# Side-chain changes in a minibinder against the copper chaperone PCu(A)C

The target was the copper chaperone PCu(A)C from Pseudomonadota.

Target sequence: MTIITRRSLLGATLAIIALPVAAHDYTAGDITIGHPWTRAAGARGTGAGFLKLTNTGTQPDRLLSATSPVAPVVELHSMVRDGDVMRMRPVQDITIAPGQTVELRPGGFHIMMIGLTAAMDQGSRVPLILRFERAGEVRVELAVESAGARGPAAPHHH

Starting binder sequence: DVFERAYRRLRRFLRRYRGYRISRRRLLRFFRDLFRDAARDLGFDDITEDEIDEMAEDFYWYLFIAVLYYEGYFDEENLRRTFRLFFDDQFQ

This is the structural model for those sequences.
């Protein structure tokens, strides 16, 4: 009894898979939020949210905080290298300079959802509220991918 | 059960280093061995070393999220749950 199902790193193949519609870009003021996603995680566990932040304006902005109904504690974190060791560190905010794109990704900045009150199942969506210094609050949905995913699934267009 | 054996090896390894920071190189070597043995035990005779390397890299990032909250300490319930989700995703 064994079938190896390997999820490759994002490939060139555009396979049609009956997945939930992935979240598209969201906009709040001058901030565009692209492809929010997370990995499947069990209840009472920890999840991590990933997305892209693009500042299309002429003034800097900062992601100050995030909240989600699925976790009592949501923190902004970064990964830093300390010699041969990688460390996770909380950060107070994430600055997005004019014209900059900041990618929250595995191994970089990410949004930690600690103490999940329910499982995040592959194929579902999880609400996340982002608070920006200038752009204000915006509600997005994280597309829940497999536990080993390296990125969002290809988006569906309607 | 192959999962239980793999999990006990993972937990034992991490407990040995509790309170210490483990290098990325050492973690990846351990994860490669762990997943290679699990794949063999599950009958994945055609799995490649590149696939094992990729699996170890993916778990490394997932483990850091689950483990490094304690800076070398870990919550065993969260570790087990996280490992189960990843293991099932890779070997379903």
């Amino acid at each position: 009894m064994t079938i190896i199902t390997r999820r490759s790193l994002l490939g060139a193949t555009l396979a049609i898979i009956a997945l939930p519609v992935a979240a598209h870009d969201y906009t709040a003021g001058d901030i565009t939020i692209g492809h929010p996603w997370t990995r499947a995680a069990g209840a009472r566990g920890t999840g991590a949210g990933f997305l892209k932040l693009t500042n299309t304006g002429t003034q800097p902005d900062r992601l100050l905080s995030a909240t989600s109904p699925v976790a009592p504690v949501v923190e902004l974190h970064s990964m830093v290298r300390d010699g041969d060791v990688m460390r996770m560190r909380p950060v107070q905010d994430i600055t997005i300079a004019p014209g900059q794109t900041v990618e929250l990704r595995p191994g970089g900045f990410h949004i930690m959802m600690i103490g999940l009150t329910a499982a995040m199942d592959q194929g579902s969506r999880v609400p996340l509220i982002l608070r920006f210094e200038r752009a204000g609050e915006v509600r997005v949905e994280l597309a829940v991918e497999s536990a080993g995913a390296r990125g969002p699934a290809a988006p569906h267009h309607h | 059960d192959v999962f239980e054996r793999a999990y006990r090896r993972l937990r034992r390894f991490l407990r040995r280093y509790r309170g210490y920071r483990i290098s990325r190189r050492r973690l990846l070597r351990f994860f490669r061995d762990l997943f290679r043995d699990a794949a063999r035990d599950l009958g994945f005779d055609d799995i490649t070393e590149d696939e094992i390397d990729e699996m170890a890299e993916d778990f490394y990032w997932y483990l850091f999220i689950a483990v490094l909250y304690y800076e070398g300490y870990f919550d065993e319930e969260n570790l087990r749950r996280t490992f189960r989700l990843f293991f099932d995703d890779q070997f379903q």

All structures and binding outcomes below were predicted from computed models of the interface, and none was measured.

## The second helix and the loops

Step 1 introduced R24Q and I47V, and binding was expected to be stronger than the starting design's. In the binder's second helix, Gln24 kept the backbone hydrogen bond to target Asp84 and added a hydrogen bond to target Arg81, where a neutral amide plausibly suited better than another positive charge. Val47, in a loop, grazed target Ile4. Neither change could be credited alone, and both were carried forward in the incumbent, the best design so far.

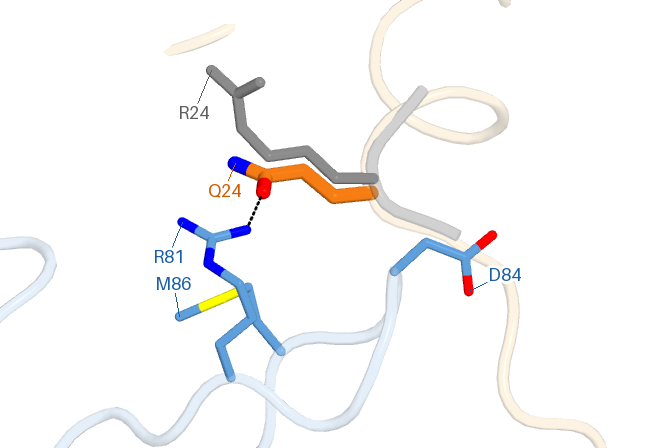
R24Q is shown with the old side chain in gray, the new one in orange, and target Arg81, Asp84 and Met86 in blue. Throughout, dashed lines are the polar contacts of just the one model drawn; the text follows the consensus of the predictions, so the two can differ.

In step 2, the E71D and F86W variant was predicted to be a far weaker binder than the incumbent. The binder's loop residue Glu71 had formed a salt bridge with target Arg87, and its fourth-helix Phe86 had rested against target Ala147 and Gly148. The variant could not be placed reliably, leaving the effects of the shorter acid and the larger ring unresolved.

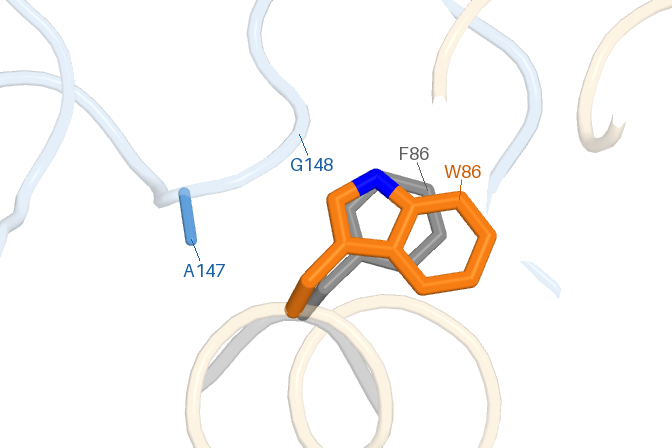
F86W is shown beside target Ala147 and Gly148.

## The third and fourth helices

With D58H and Y62M in step 3, modelled binding strength was far lower than the incumbent's. In the third helix, Asp58 had paired with target Arg150, while Tyr62 had lain against target Arg39 and Ala147 and hydrogen-bonded to the Ala40 backbone. No dependable binding geometry emerged, possibly because the charge, the phenol ring or both were missed.

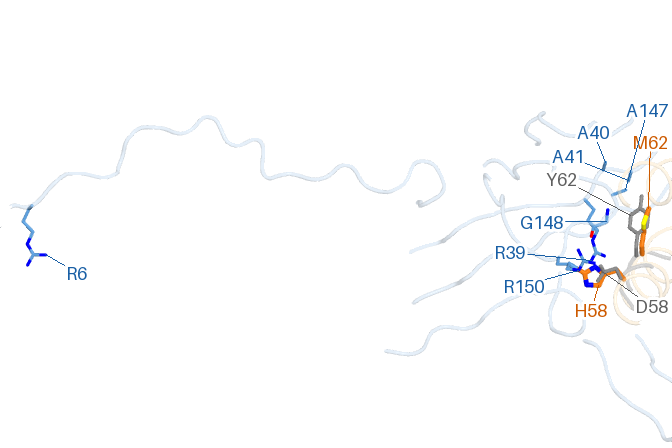
D58H and Y62M are shown near target Arg39, Ala40, Ala147 and Arg150.

For F64I and E71L in step 4, binding was expected to be weaker than the incumbent's. Third-helix Phe64 had covered target Met79, Met86, Arg87 and Met88, whereas isoleucine only brushed Met79 and Met88. Leu71 gave up the salt bridge to target Arg87. The result could not be assigned to either loss.

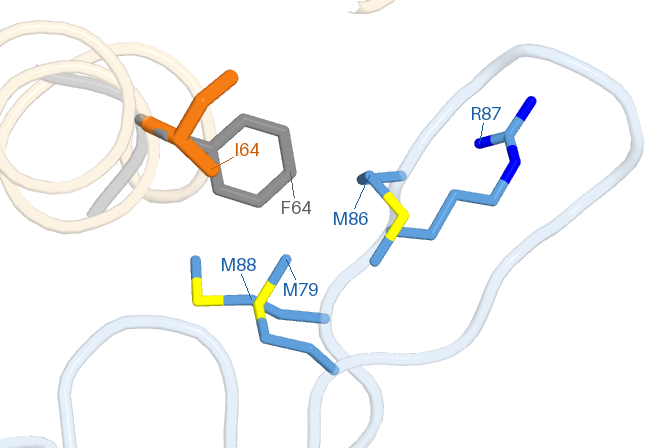
F64I is shown with target Met79, Met86, Arg87 and Met88.

The Q90Y variant of step 5 was predicted to be a much weaker binder than the incumbent. Fourth-helix Gln90 had made only light contact with target Ile4 and Gly148, and tyrosine retained just the latter. The binder shifted, parting its Ile65 from target Ala48 and its Glu71 from target Arg87, which suggested that the original arrangement accommodated the ring poorly.

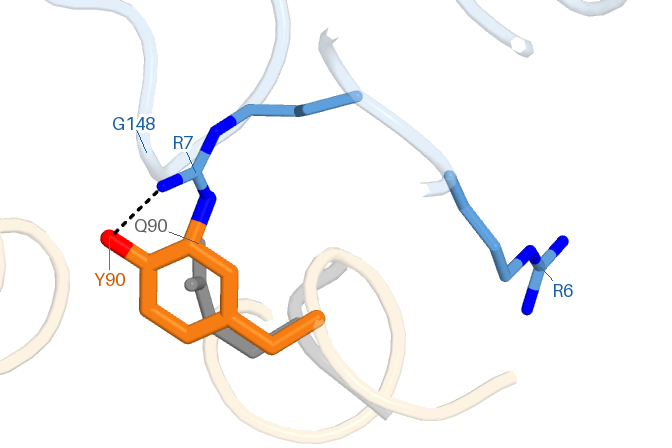
Q90Y is shown near target Arg6, Arg7 and Gly148.

In step 6, computed binding strength with A66H and F86Q was far below the incumbent's. Third-helix Ala66 had only skimmed target Thr46, while histidine hydrogen-bonded to that backbone and lay against target Gly47 and Ala48. However, Gln86 kept little of the phenylalanine's contact with target Ala147 and Gly148, and binder Ile65 left target Ala48. Lost aromatic packing or crowding by histidine could have been responsible.

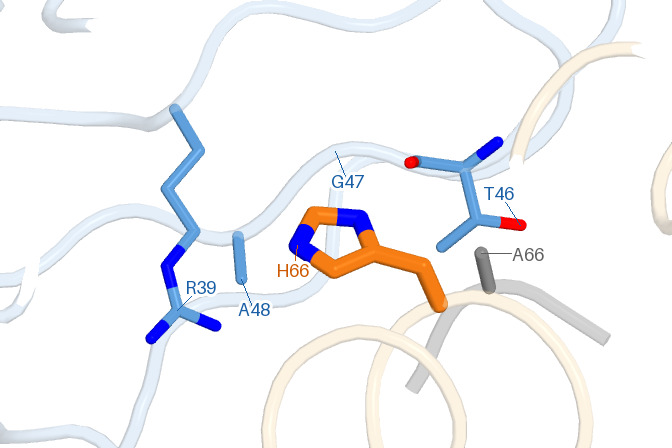
A66H is shown beside target Thr46, Gly47 and Ala48.

For D46E and F64G in step 7, binding was expected to be about on par with the incumbent's, and neither change was kept. Loop residue Glu46 just reached target Met1, and Gly64 retained only a faint contact with target Met88. Unless the glutamate compensated, the Phe64 ring mattered less than its broad contacts implied.

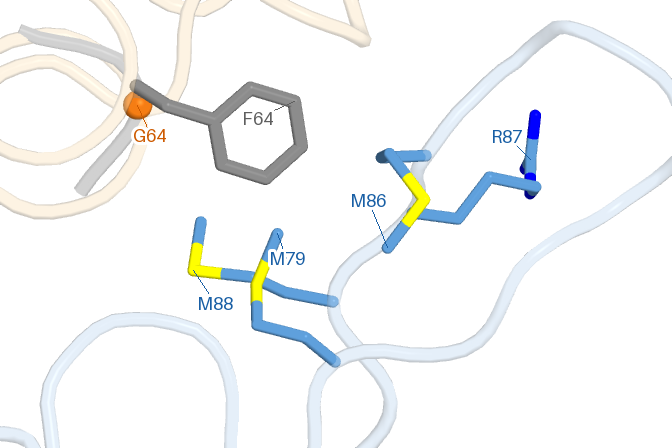
F64G is shown with target Met79, Met86, Arg87 and Met88.

Step 8 produced Q90D, predicted to be a far weaker binder than the incumbent. Glutamine's light contacts with target Ile4 and Gly148 gave way to a complex with no reliable geometry. Position 90 thus appeared to tolerate neither a large ring nor a short acid, a sensitivity its contacts did not explain.

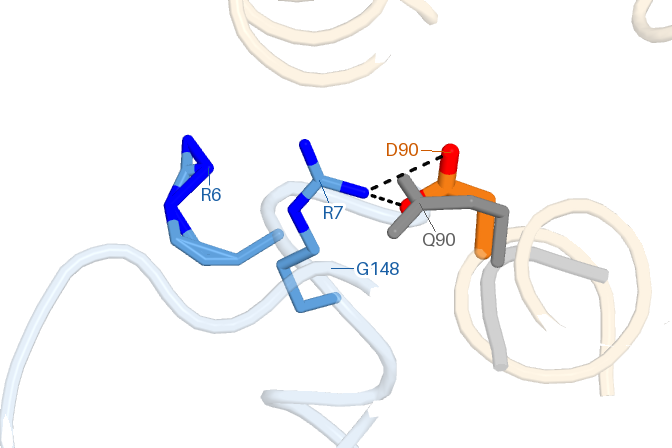
Q90D is shown near target Arg6, Arg7 and Gly148.

With Y60I and Q90Y in step 9, modelled binding strength was much lower than the incumbent's. Third-helix position 60 stayed in marginal contact with target Met86, and Tyr90 settled against target Gly148. The binder moved, breaking its Arg21 salt bridge to target Asp82 and its Trp61 contact with target Met86. Since Q90Y alone had caused a shift and a large decline, it was the likely cause here.

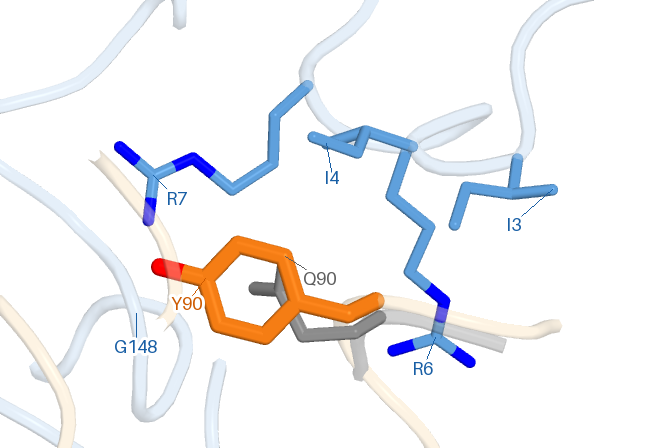
Q90Y is shown with target Ile3, Ile4, Arg6, Arg7 and Gly148.

For A66N in step 10, binding was expected to be far stronger than the incumbent's, and the change was carried forward. Asparagine turned alanine's slight contact with target Thr46 into a hydrogen bond to its backbone. The gain came although binder Arg21 and Glu71 lost their salt bridges and Ile65 left target Ala48. Histidine had bonded to the same backbone, so either the smaller amide fitted better or F86Q had masked a benefit in step 6.

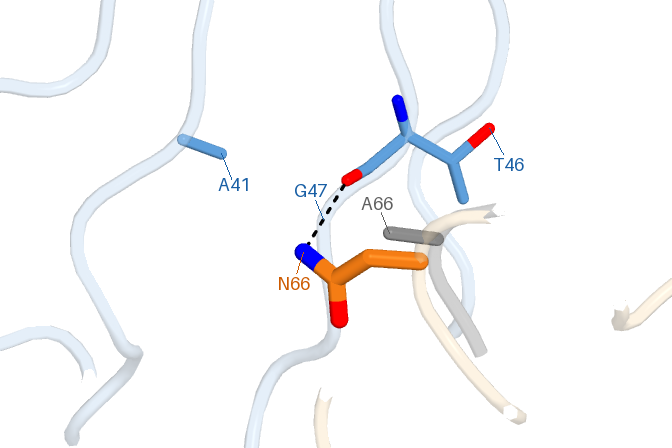
A66N is shown beside target Ala41, Thr46 and Gly47.

## The outer surface and polar rim

The E51D variant of step 11 was predicted to be a weaker binder than the new incumbent. Neither acid at this third-helix position held a lasting contact with the target, so contacts did not explain the result. Aspartate's lower helix propensity was one possible cause.

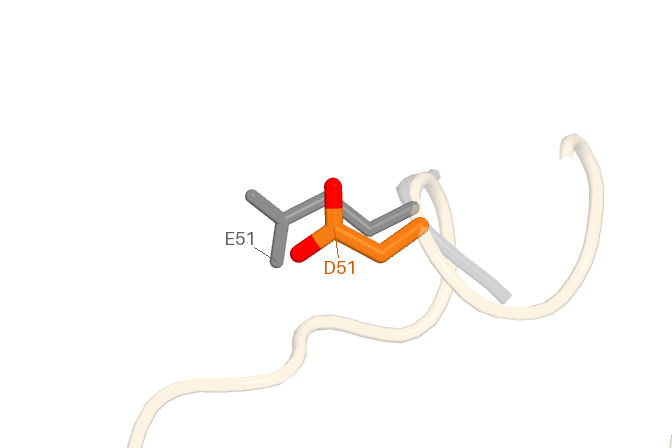
E51D is shown with no target residue close enough to draw.

In step 12, computed binding strength with E51D and E71D was lower than the incumbent's. Neither position engaged the target steadily before or after, although binder Phe64 lost contact with target Arg87. E51D alone might have accounted for the decline.

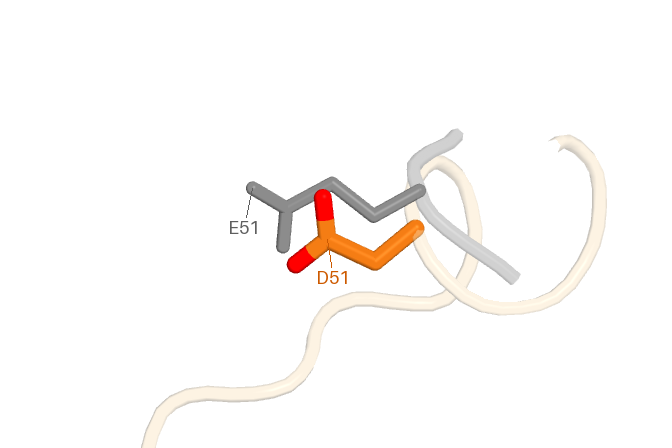
E51D is shown without any nearby target residue.

For D58Y and L85K in step 13, binding was expected to be far weaker than the incumbent's. The changes removed the acid paired with target Arg150 and put a charge where fourth-helix Leu85 had met target Ala41. No trustworthy placement was found. Both variants lacking Asp58 fared this way, which pointed to its salt bridge, although neither isolated it.

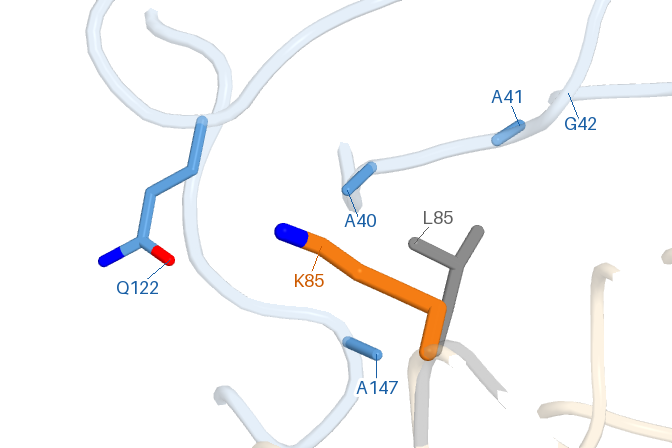
L85K is shown near target Ala40, Ala41 and Gly42, with the variant laid onto the earlier design's pose.

The R26A and Y70N variant of step 14 was predicted to bind about as well as the incumbent and was not retained. Position 26 in the second helix and position 70 in a loop had no persistent target contact in either design, consistent with their tolerance of change.

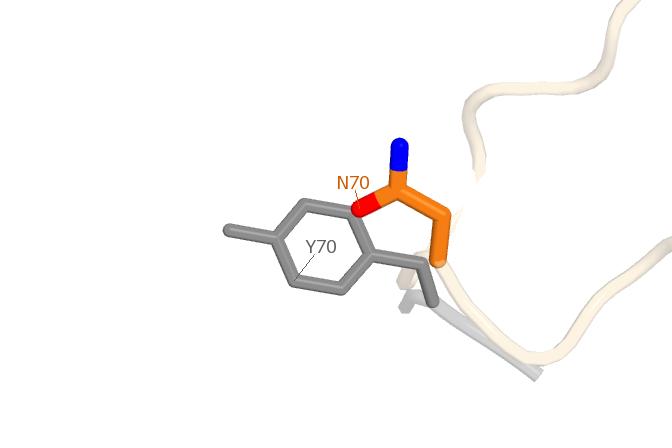
Y70N is shown with the old binder laid onto the new pose and no target residue in range.

With R21P and R81E in step 15, modelled binding strength was higher than the incumbent's, and both changes were kept. The binder's loop Arg21 had sat near target Arg87, and its fourth-helix Arg81 near target Arg44. Pro21 only grazed target Val85 and Arg87, while Glu81 brushed target Gly42 and Ala43 without the arginine's hydrogen bond to the Ala43 backbone. Relief of charge repulsion was a plausible explanation, though neither change was tested alone.

Elsewhere, binder Ile65 regained target Ala48, Leu68 met target Ile114, and Glu71 recovered its salt bridge. In exchange, binder Tyr62 lost its hydrogen bond, and Phe64 and Tyr69 lost some packing.

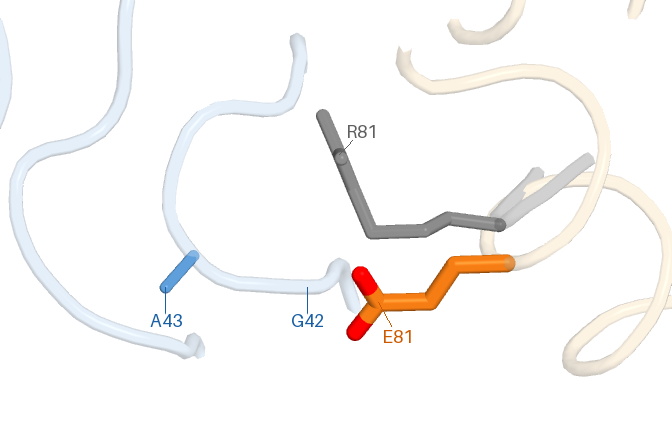
R81E is shown near target Gly42 and Ala43, with the old binder laid onto the new pose.

## The methionine patch and the binder's C-terminus

For W61F and Q92I in step 16, binding was expected to be weaker than the incumbent's. Third-helix Trp61 had spanned target Met79, Met86, Pro106 and Gly107, and phenylalanine no longer reached Met86. Other contacts rearranged, with binder Tyr62 regaining its hydrogen bond and Asn78 losing one to the target Arg44 backbone. Terminal position 92 made no stable contact either way, so the smaller ring was the likelier cause.

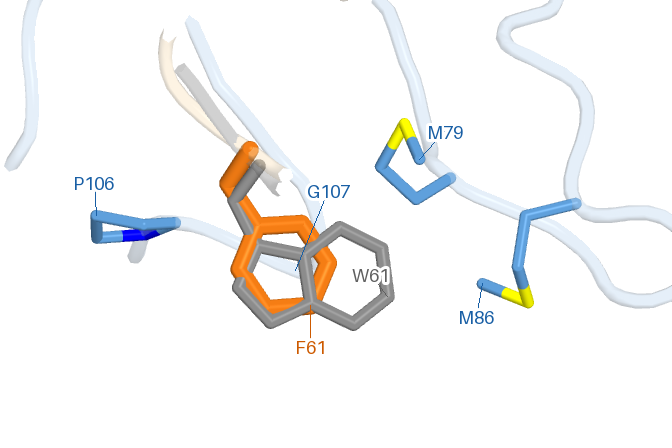
W61F is shown against target Met79, Met86, Pro106 and Gly107.

## The whole interface

The best design came from step 15, carried R21P, R24Q, I47V, A66N and R81E, and was predicted to bind far more strongly than the start.

Final binder sequence: DVFERAYRRLRRFLRRYRGYPISQRRLLRFFRDLFRDAARDLGFDDVTEDEIDEMAEDFYWYLFINVLYYEGYFDEENLRETFRLFFDDQFQ

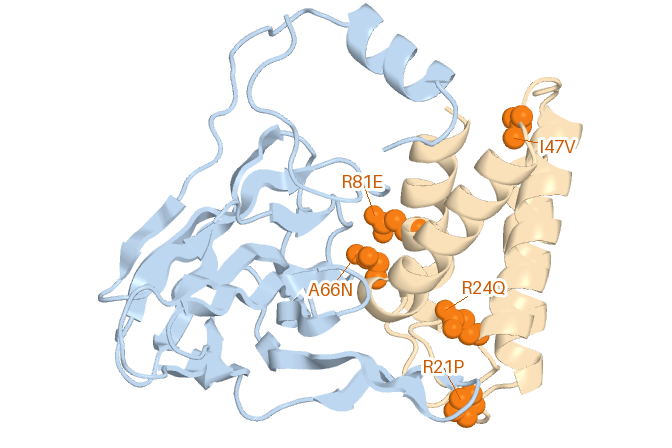
The final complex is shown with the target in pale blue, the binder in pale orange, and side chains that differ from the start as orange spheres.

The predictions favored a hydrophobic center edged by polar contacts. A large aromatic at binder position 61 covered target Met79 and Met86. Beside it, Ile65, which was never varied, lay against target Ala48, Phe50 and Met112, while the Phe64 ring appeared more dispensable. The clearest single preferences were asparagine at 66, bonding to the target Thr46 backbone, and glutamine at 90.

Paired changes gave more tentative support to glutamine at 24 for target Arg81, aspartate at 58 for target Arg150, tyrosine at 62 for target Arg39 and Ala147, and nonpolar Leu85 and Phe86 for target Ala41 and Gly148. The predictions disfavored tyrosine or aspartate at 90, aspartate at 51 and, less certainly, positive charges at 21 and 81 facing the target's arginines.